Designing a minibinder against a FabA/FabZ dehydratase

A phenylalanine at the end of a strand marks this site on the beta-hydroxyacyl-(acyl-carrier-protein) dehydratase FabA/FabZ of Desulfocurvibacter africanus. A 63-residue minibinder pairs its third strand with that strand, runs a loop past the phenylalanine and lays its second helix against nearby target helices. All structures and binding effects here are computed, and none has been measured.

Target sequence: MNRMRQEILAARLGEFGPLGEAYVGRFRFGHGFAGFAGHFPGYPLLPAVVQILVGQIVAEDLAQNETGAPLVAAAVEKAKFVREVRPGEEVLAECRRVMLKGCAGFEVRLSVNGEAASSFVLTAPQDAA

Starting binder: GNKSLTVDIEITEDGEIEITLRFGDKERRVKIDPDSPLGEYVLSPSEIKLMIKAFLEEIKDEQ

The predicted pose of the binder on its target:
């Protein structure tokens, strides 16, 4: 049982689905979200690992809809964290398929009110063509 | 068995922060772009702890 994934899914707003050329999910993490505990006392910020997991969950849903095969994402590439994400803010996670150095992957962008918060690429382990 | 968790952190010459988590035959690598203004938060103790927890929970789910 993956408790962290369950808590992230509980923060989901509506359904995952297409928006333009991306596959998206929306989330809002309230003050009671366990990921804020200790990160940081008096100044809660959404952890980088949670942002990565948000993107991974959306990418997995996209992959399941297209192939039925589970996504195995062992590598996170080119991760940038440019804006703090605070409790109560609505997060848009946009996911699209990409090729990175010959490997199929998923480019993920997280934003709050149209302002970029983070971006990264999820790739399978060691499967360079 | 004789499985152990390792966490390796490397800062490359290009300023990239690379975190590698290993447990048994499973591995997770996270590379932070050197132009990431908030990338250093990944190195906080609470962030590393959550990253380990997330990795171990993922491995458990794959069983």
């Amino acid at each position: 049982m993956n408790r962290m994934r369950q808590e992230i899914l509980a923060a989901r707003l509506g359904e995952f689905g297409p928006l333009g050329e991306a596959y998206v999910g929306r989330f809002r993490f309230g003050h009671g979200f366990a990921g804020f505990a200790g990160h940081f006392p008096g100044y809660p910020l959404l952890p980088a690992v949670v942002q990565i997991l948000v993107g991974q969950i959306v990418a997995e849903d996209l992959a399941q809809n297209e192939t039925g095969a589970p996504l195995v994402a062992a590598a996170v590439e080119k991760a940038k964290f440019v804006r703090e994400v605070r409790p109560g803010e609505e997060v848009l996670a946009e996911c699209r398929r990409v090729m990175l150095k010959g490997c199929a992957g998923f480019e993920v962008r997280l934003s709050v009110n149209g302002e970029a918060a983070s971006s990264f690429v999820l790739t399978a382990p060691q499967d360079a063509a | 068995g004789n499985k152990s968790l390792t966490v390796d952190i490397e800062i490359t010459e290009d300023g990239e922060i690379e975190i590698t988590l290993r447990f048994g035959d499973k591995e997770r690598r996270v590379k932070i772009d050197p132009d990431s203004p908030l990338g250093e938060y990944v190195l906080s103790p609470s962030e590393i702890k959550l990253m380990i927890k997330a990795f171990l929970e993922e491995i458990k789910d794959e069983q």

Each step alters the current lead, initially the starting binder. Substituted residues are the binder's, and the partners they touch are the target's.

What happens with R29→H + L38→E + M51→L? R29 pairs with the target strand, loop residue L38 lies along target F81 through E84, and helical M51 touches V49. The predicted effect is strongly negative. H29 and L51 keep those contacts, but E38 brings a negative charge near target E84, a likely source of repulsion.

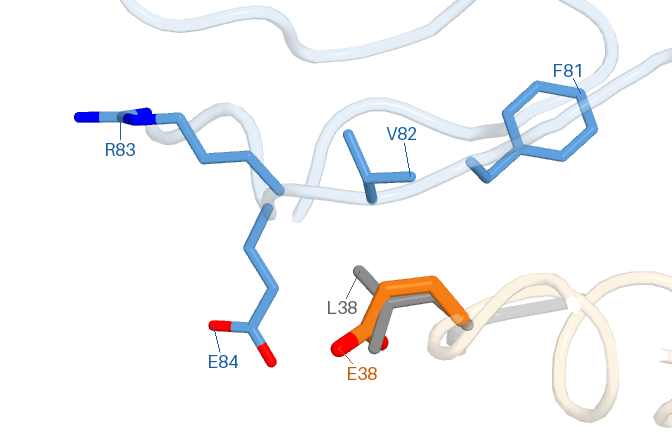
L38→E beside target F81 through E84, with the old side chain gray, the new one orange and target residues blue. Dashes in these pictures mark polar contacts in a single prediction; the discussion ignores those that don't recur across predictions.

How does S36→E + Y41→K + V42→A fare? In the loop, S36 touches target K80 and hydrogen-bonds to the F81 backbone; in the first helix, Y41 covers F40 and L45, and V42 meets F81. The predicted effect is negative, by a wide margin. K41 gains a salt bridge to target E84, which apparently cannot repay the lost serine bond and aromatic packing.

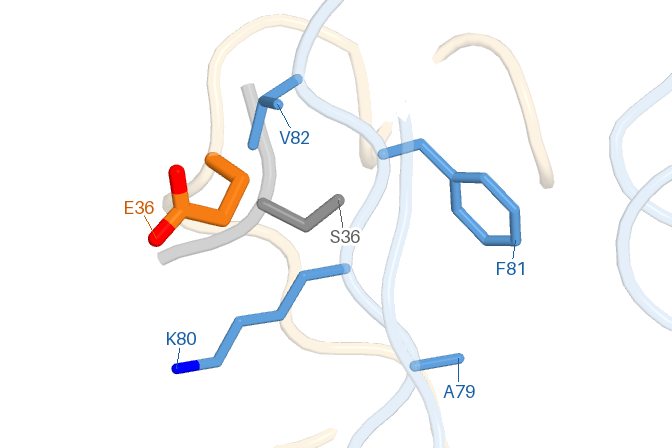
S36→E beside target A79 through V82.

What follows from K31→Q + L50→M? K31 pairs with the target strand and forms a salt bridge to E77, while L50 in the second helix rests against P47. The predicted effect is neutral, and the current lead stays. Q31 loses the bridge but keeps the backbone bonds, and M50 also reaches target G35 and V49. Either both changes are mild or they cancel.

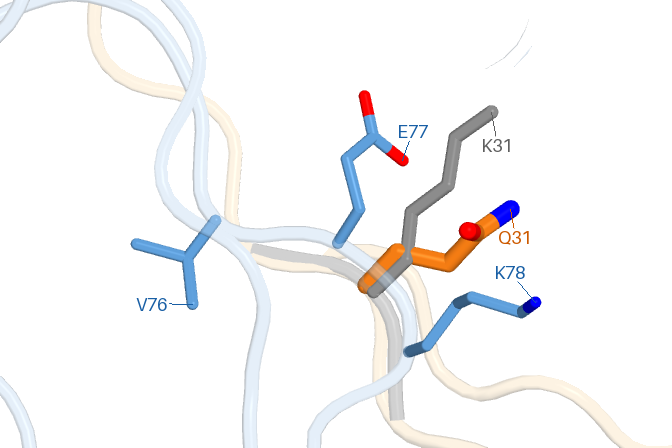
K31→Q beside target V76, E77 and K78.

And S36→F + M51→V? The serine bonds to the target F81 backbone, and the methionine touches V49. The predicted effect is sharply negative, with no reliable placement of the binder. Phenylalanine lacks the hydroxyl and branched valine suits helices poorly, but both explanations are conjecture.

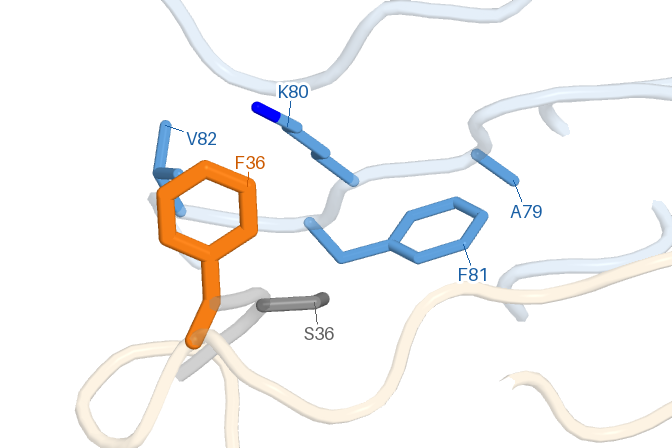
S36→F beside target A79 through V82.

What does D33→Q + S36→F do? Both loop residues touch target K80, with D33 bonding to the A79 backbone and S36 to that of F81. Here the predicted effect is negative. Q33 keeps its backbone bond and reaches target K78, whereas F36 only grazes V82. The ring seems a poor exchange for a hydrogen bond.

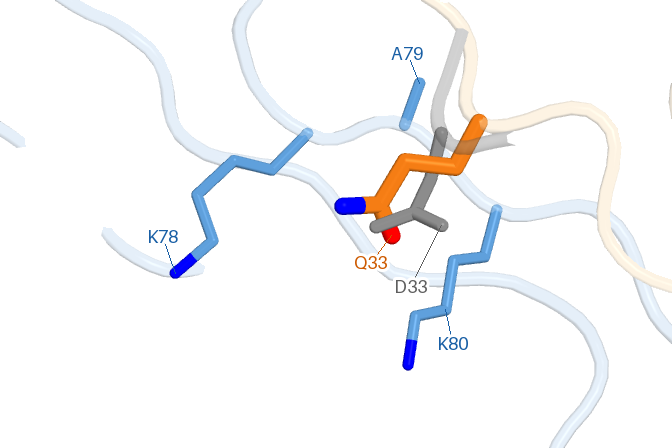
D33→Q beside target K78, A79 and K80.

Where does E27→T + S36→R + E47→K lead? E27 brushes target A74, S36 bonds to F81, and E47 in the second helix hydrogen-bonds to H39 and the backbone of A48 and V49. The predicted effect is heavily negative, and the modelled complex is too uncertain to read. Lysine cannot accept hydrogen bonds as glutamate does, which may matter, though the serine is gone too.

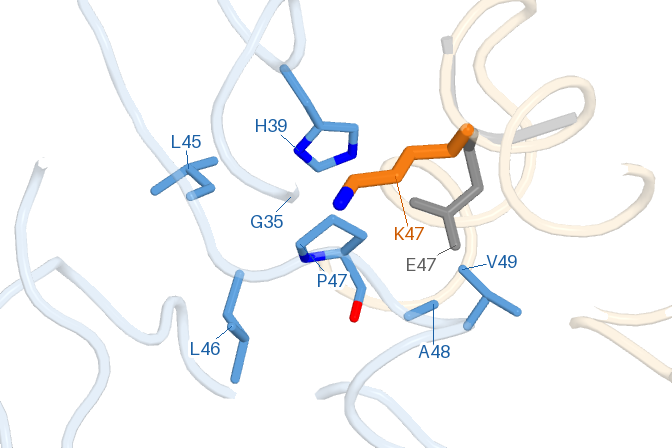
E47→K near target H39, P47, A48 and V49, with the variant overlaid on the earlier design's pose.

What comes of A54→L + E62→R? In the second helix, A54 touches target M4 and E62 has no lasting partner. The predicted effect is positive, and this design becomes the current lead. L54 reaches target L53 as well as M4, while R62 only skims V72 and A73. Better filling of a hydrophobic patch is the likely reason, although the two substitutions are not separated.

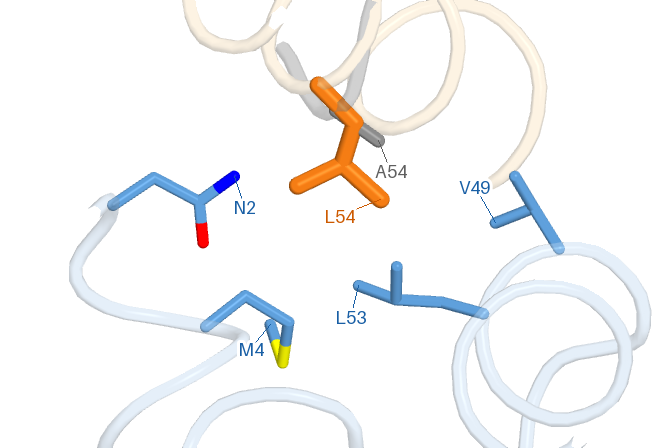
A54→L among target N2, M4, V49 and L53.

How about L54→Y + E58→I? L54 sits against target M4 and L53, and E58 forms a salt bridge to R5 and a hydrogen bond to Q56, close to the like-charged E60. A large negative effect is predicted. Y54 keeps the patch and adds V49, but I58 merely brushes target N2. Losing the salt bridge probably hurts, and the ring may be too bulky.

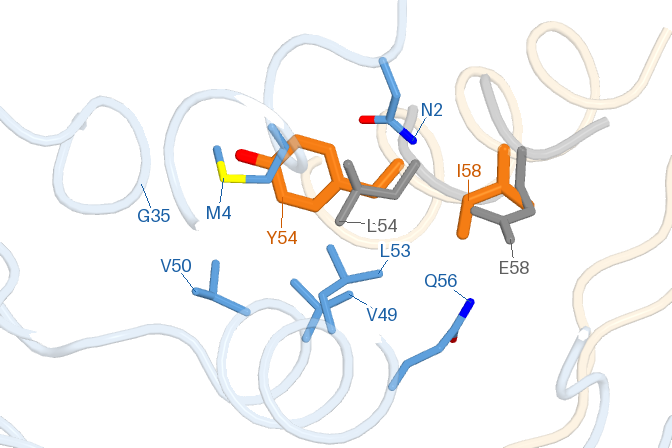
L54→Y + E58→I near target N2, M4, V49, L53 and Q56.

What is the result of K31→H + S36→A + L50→Y? K31 bridges to target E77, S36 bonds to F81, and L50 now touches M4, P47 and V49. The predicted effect is strongly negative. H31 hydrogen-bonds to target E77, A36 loses the F81 bond, and Y50 trades M4 and V49 for contacts that include bonds to the A34 and G35 backbone. The new bonds seem not to offset the losses.

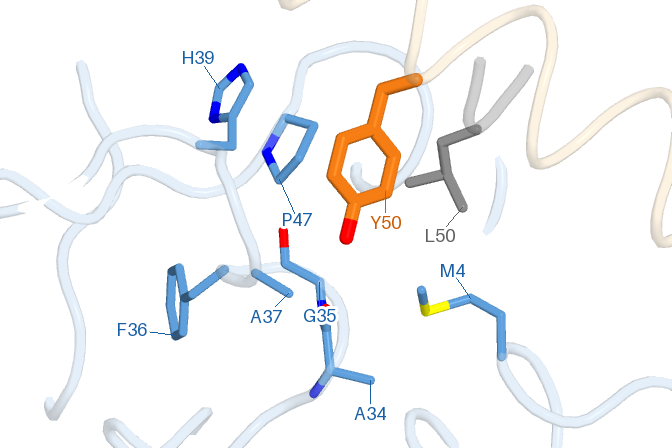
L50→Y near target M4, A34, G35, H39 and P47.

What does R28→L + K31→H + P37→W bring? In the strand, R28 hydrogen-bonds to target Q56 and the A73 backbone and K31 bridges to E77; in the loop, P37 touches V82. The effect is predicted to be negative. L28 touches only target A74, H31 swaps the bridge for a hydrogen bond, and W37 finds no new partner. Weaker polar contacts or a looser loop could be responsible.

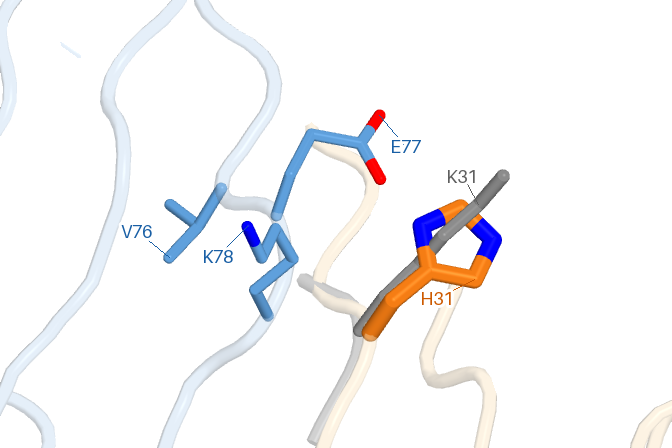
K31→H beside target V76, E77 and K78.

How does the binder respond to S36→P + L38→N + S46→H? S36 and L38 both bond to the target F81 backbone, and S46 in the second helix bonds to that of G38. The predicted effect is steeply negative. All those bonds vanish, and N38 keeps just a faint contact with target V82, suggesting that the loop has lost its grip.

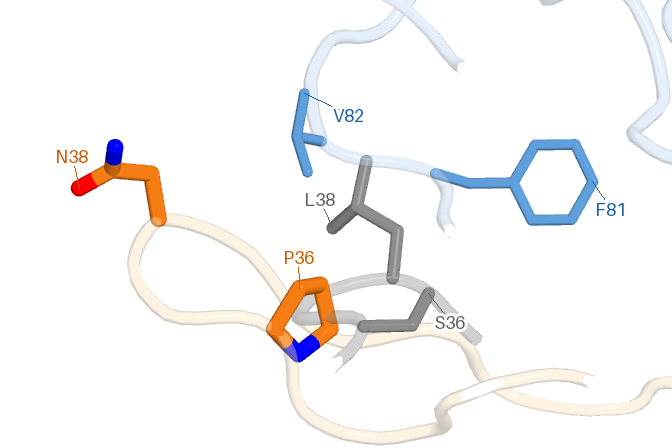
L38→N + S36→P beside target F81 and V82, with the old binder overlaid on the new pose.

What about S36→L + S44→I + D61→K? S36 bonds to target F81, loop residue S44 touches F40, and D61, late in the second helix, touches M1 and bonds to the N2 backbone. The predicted effect is large and negative. L36 and I44 still contact the target, but the F81 bond is gone and K61 hardly reaches N2. Added hydrophobic bulk appears not to replace these hydrogen bonds.

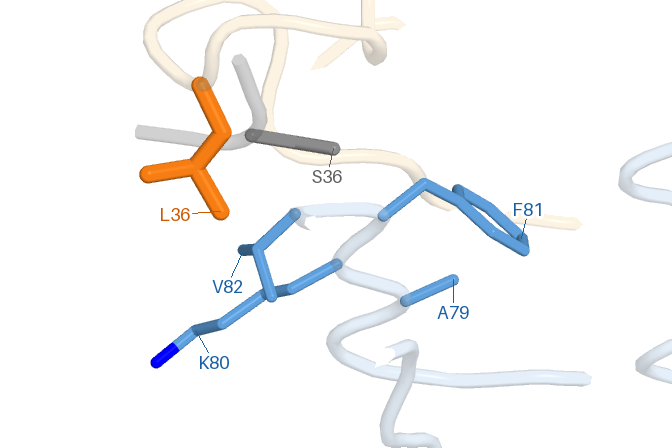
S36→L beside target A79 through V82.

What happens under R29→Q + K31→E + L54→A? R29 and K31 pair with the target strand, K31 also bridging to E77, and L54 covers M4 and L53. The predicted effect is severely negative. Q29 keeps its pairing, but E31 faces target E77 with like charge and loses the K78 backbone bond, while A54 leaves its patch. Repulsion and lost packing plausibly add up.

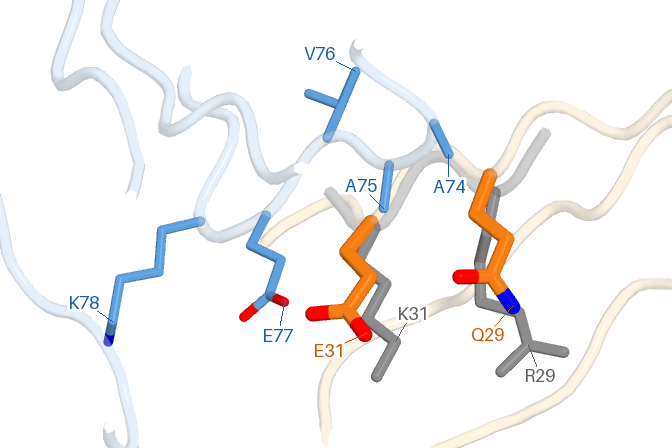
K31→E + R29→Q along target A74 through K78.

How does V42→S + E58→D turn out? V42 touches target F81, and E58 engages R5 and Q56. The predicted effect is negative. S42 loses target F81, D58 keeps the R5 bridge without reaching Q56, and binder S46 loses its bond to G38. The contacts do not single out a cause.

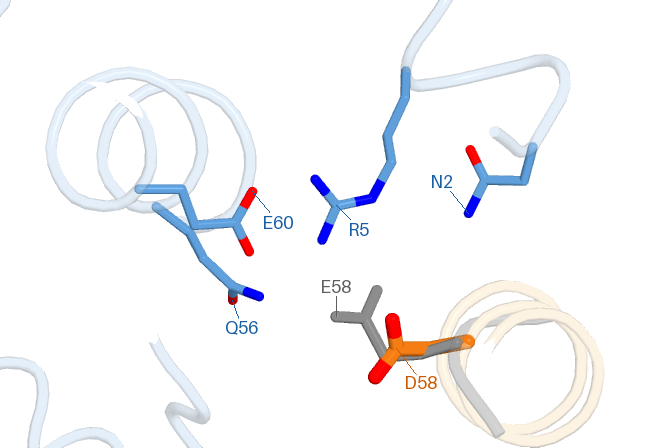
E58→D among target N2, R5, Q56 and E60.

What is the outcome of D35→G + L54→A? Loop residue D35 only grazes target K80, while L54 meets M4 and L53. Prediction gives a negative effect. A54 keeps target M4 but loses L53, supporting the idea that leucine fills this patch better, though a more flexible loop at G35 could contribute.

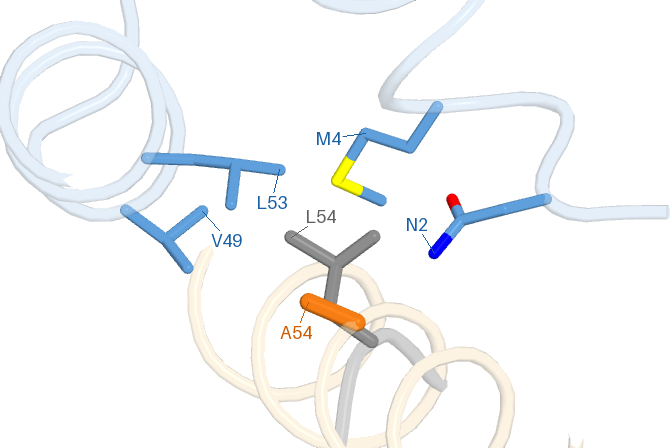
L54→A among target N2, M4, V49 and L53.

What does E27→T + R29→T + E57→D produce? In the strand, E27 brushes target A74 and R29 pairs with A74 and V76; helical E57 touches N2. The predicted effect is positive, so all three carry forward in the current lead. Their own contacts are unchanged and do not explain the gain. Threonine's preference for strands may help, as may new hydrogen bonds from binder E58 and D61 to target N2, even though E58 lets go of Q56.

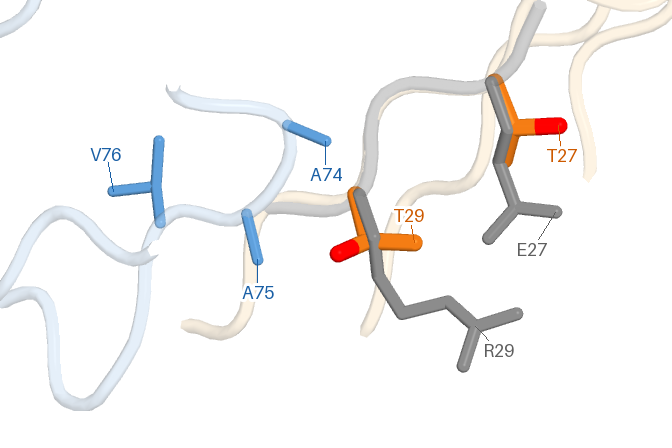
R29→T + E27→T along target A74, A75 and V76.

And R28→L + V42→A? R28 bonds to target Q56 and A73, and V42 touches F81. The predicted effect is neutral, leaving the current lead in place. L28 and A42 make only light contacts, while binder I32 now meets target F81, perhaps compensating. The arginine's bonds look dispensable here.

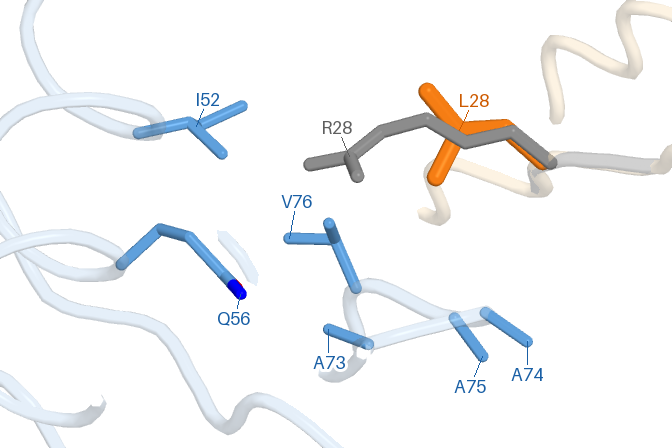
R28→L near target I52, Q56 and A73 through V76.

What, then, of S36→E + V42→A? Both old residues engage target F81, the serine by a hydrogen bond and the valine by packing. The predicted effect is strongly negative. E36 touches target K80 and V82 but loses the bond. Since A42 was tolerated in the previous step, replacing the serine is the likelier cause.

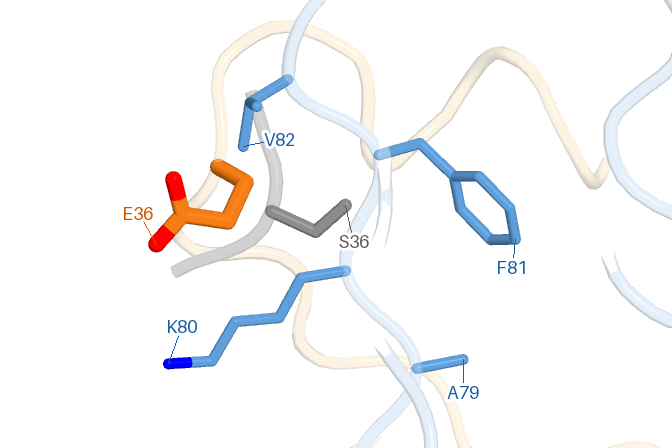
S36→E beside target A79 through V82.

How does L38→W + M51→P fare? L38 lies along target F81 through E84, and M51 touches V49. The predicted effect is deeply negative, and no dependable binding arrangement emerges. Proline probably disrupts the second helix, and tryptophan may crowd the loop.

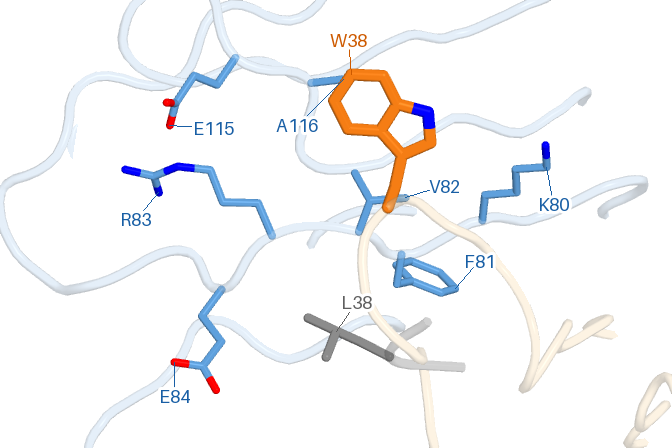
L38→W near target K80 through E84, with the variant overlaid on the earlier design's pose.

The best design overall carries E27→T + R29→T + A54→L + E57→D + E62→R. It is predicted to improve on the start, with a confidently modelled interface.

Final binder: GNKSLTVDIEITEDGEIEITLRFGDKTRTVKIDPDSPLGEYVLSPSEIKLMIKLFLDEIKDRQ

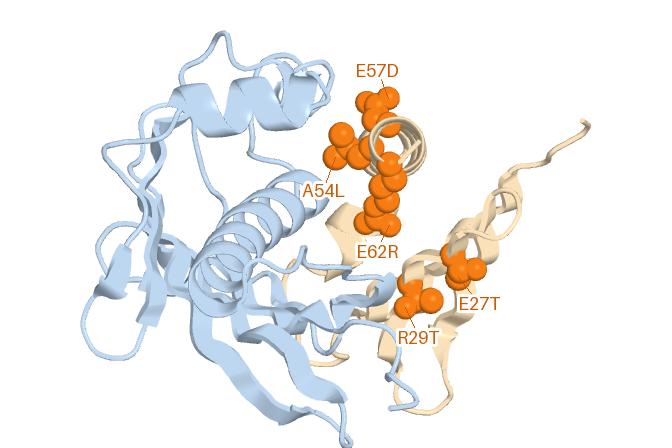
The final complex, with the target pale blue, the binder pale orange and side chains that differ from the start as orange spheres.

The predictions favor a binder that pairs its backbone with target A74 through A79, using positions 29, 31 and 33. Threonine suits 29, and lysine or glutamine suits 31, opposite target E77. Around target F81 they favor serine at 36, which every replacement design loses to its cost, and leucine at 38, with tyrosine at 41 covering F40 and L45. Positions 28 and 42 appear more forgiving.

In the second helix, the predictions favor glutamate at 47 for target H39 and the nearby backbone, leucine or methionine at 50, methionine at 51, and leucine at 54 against M4 and L53. Acidic residues at 58 and 61 suit target R5 and N2. They disfavor acids facing target E77 or E84, lysine at 47, and proline or valine at 51. Because the substitutions come in groups, each of these preferences remains an inference.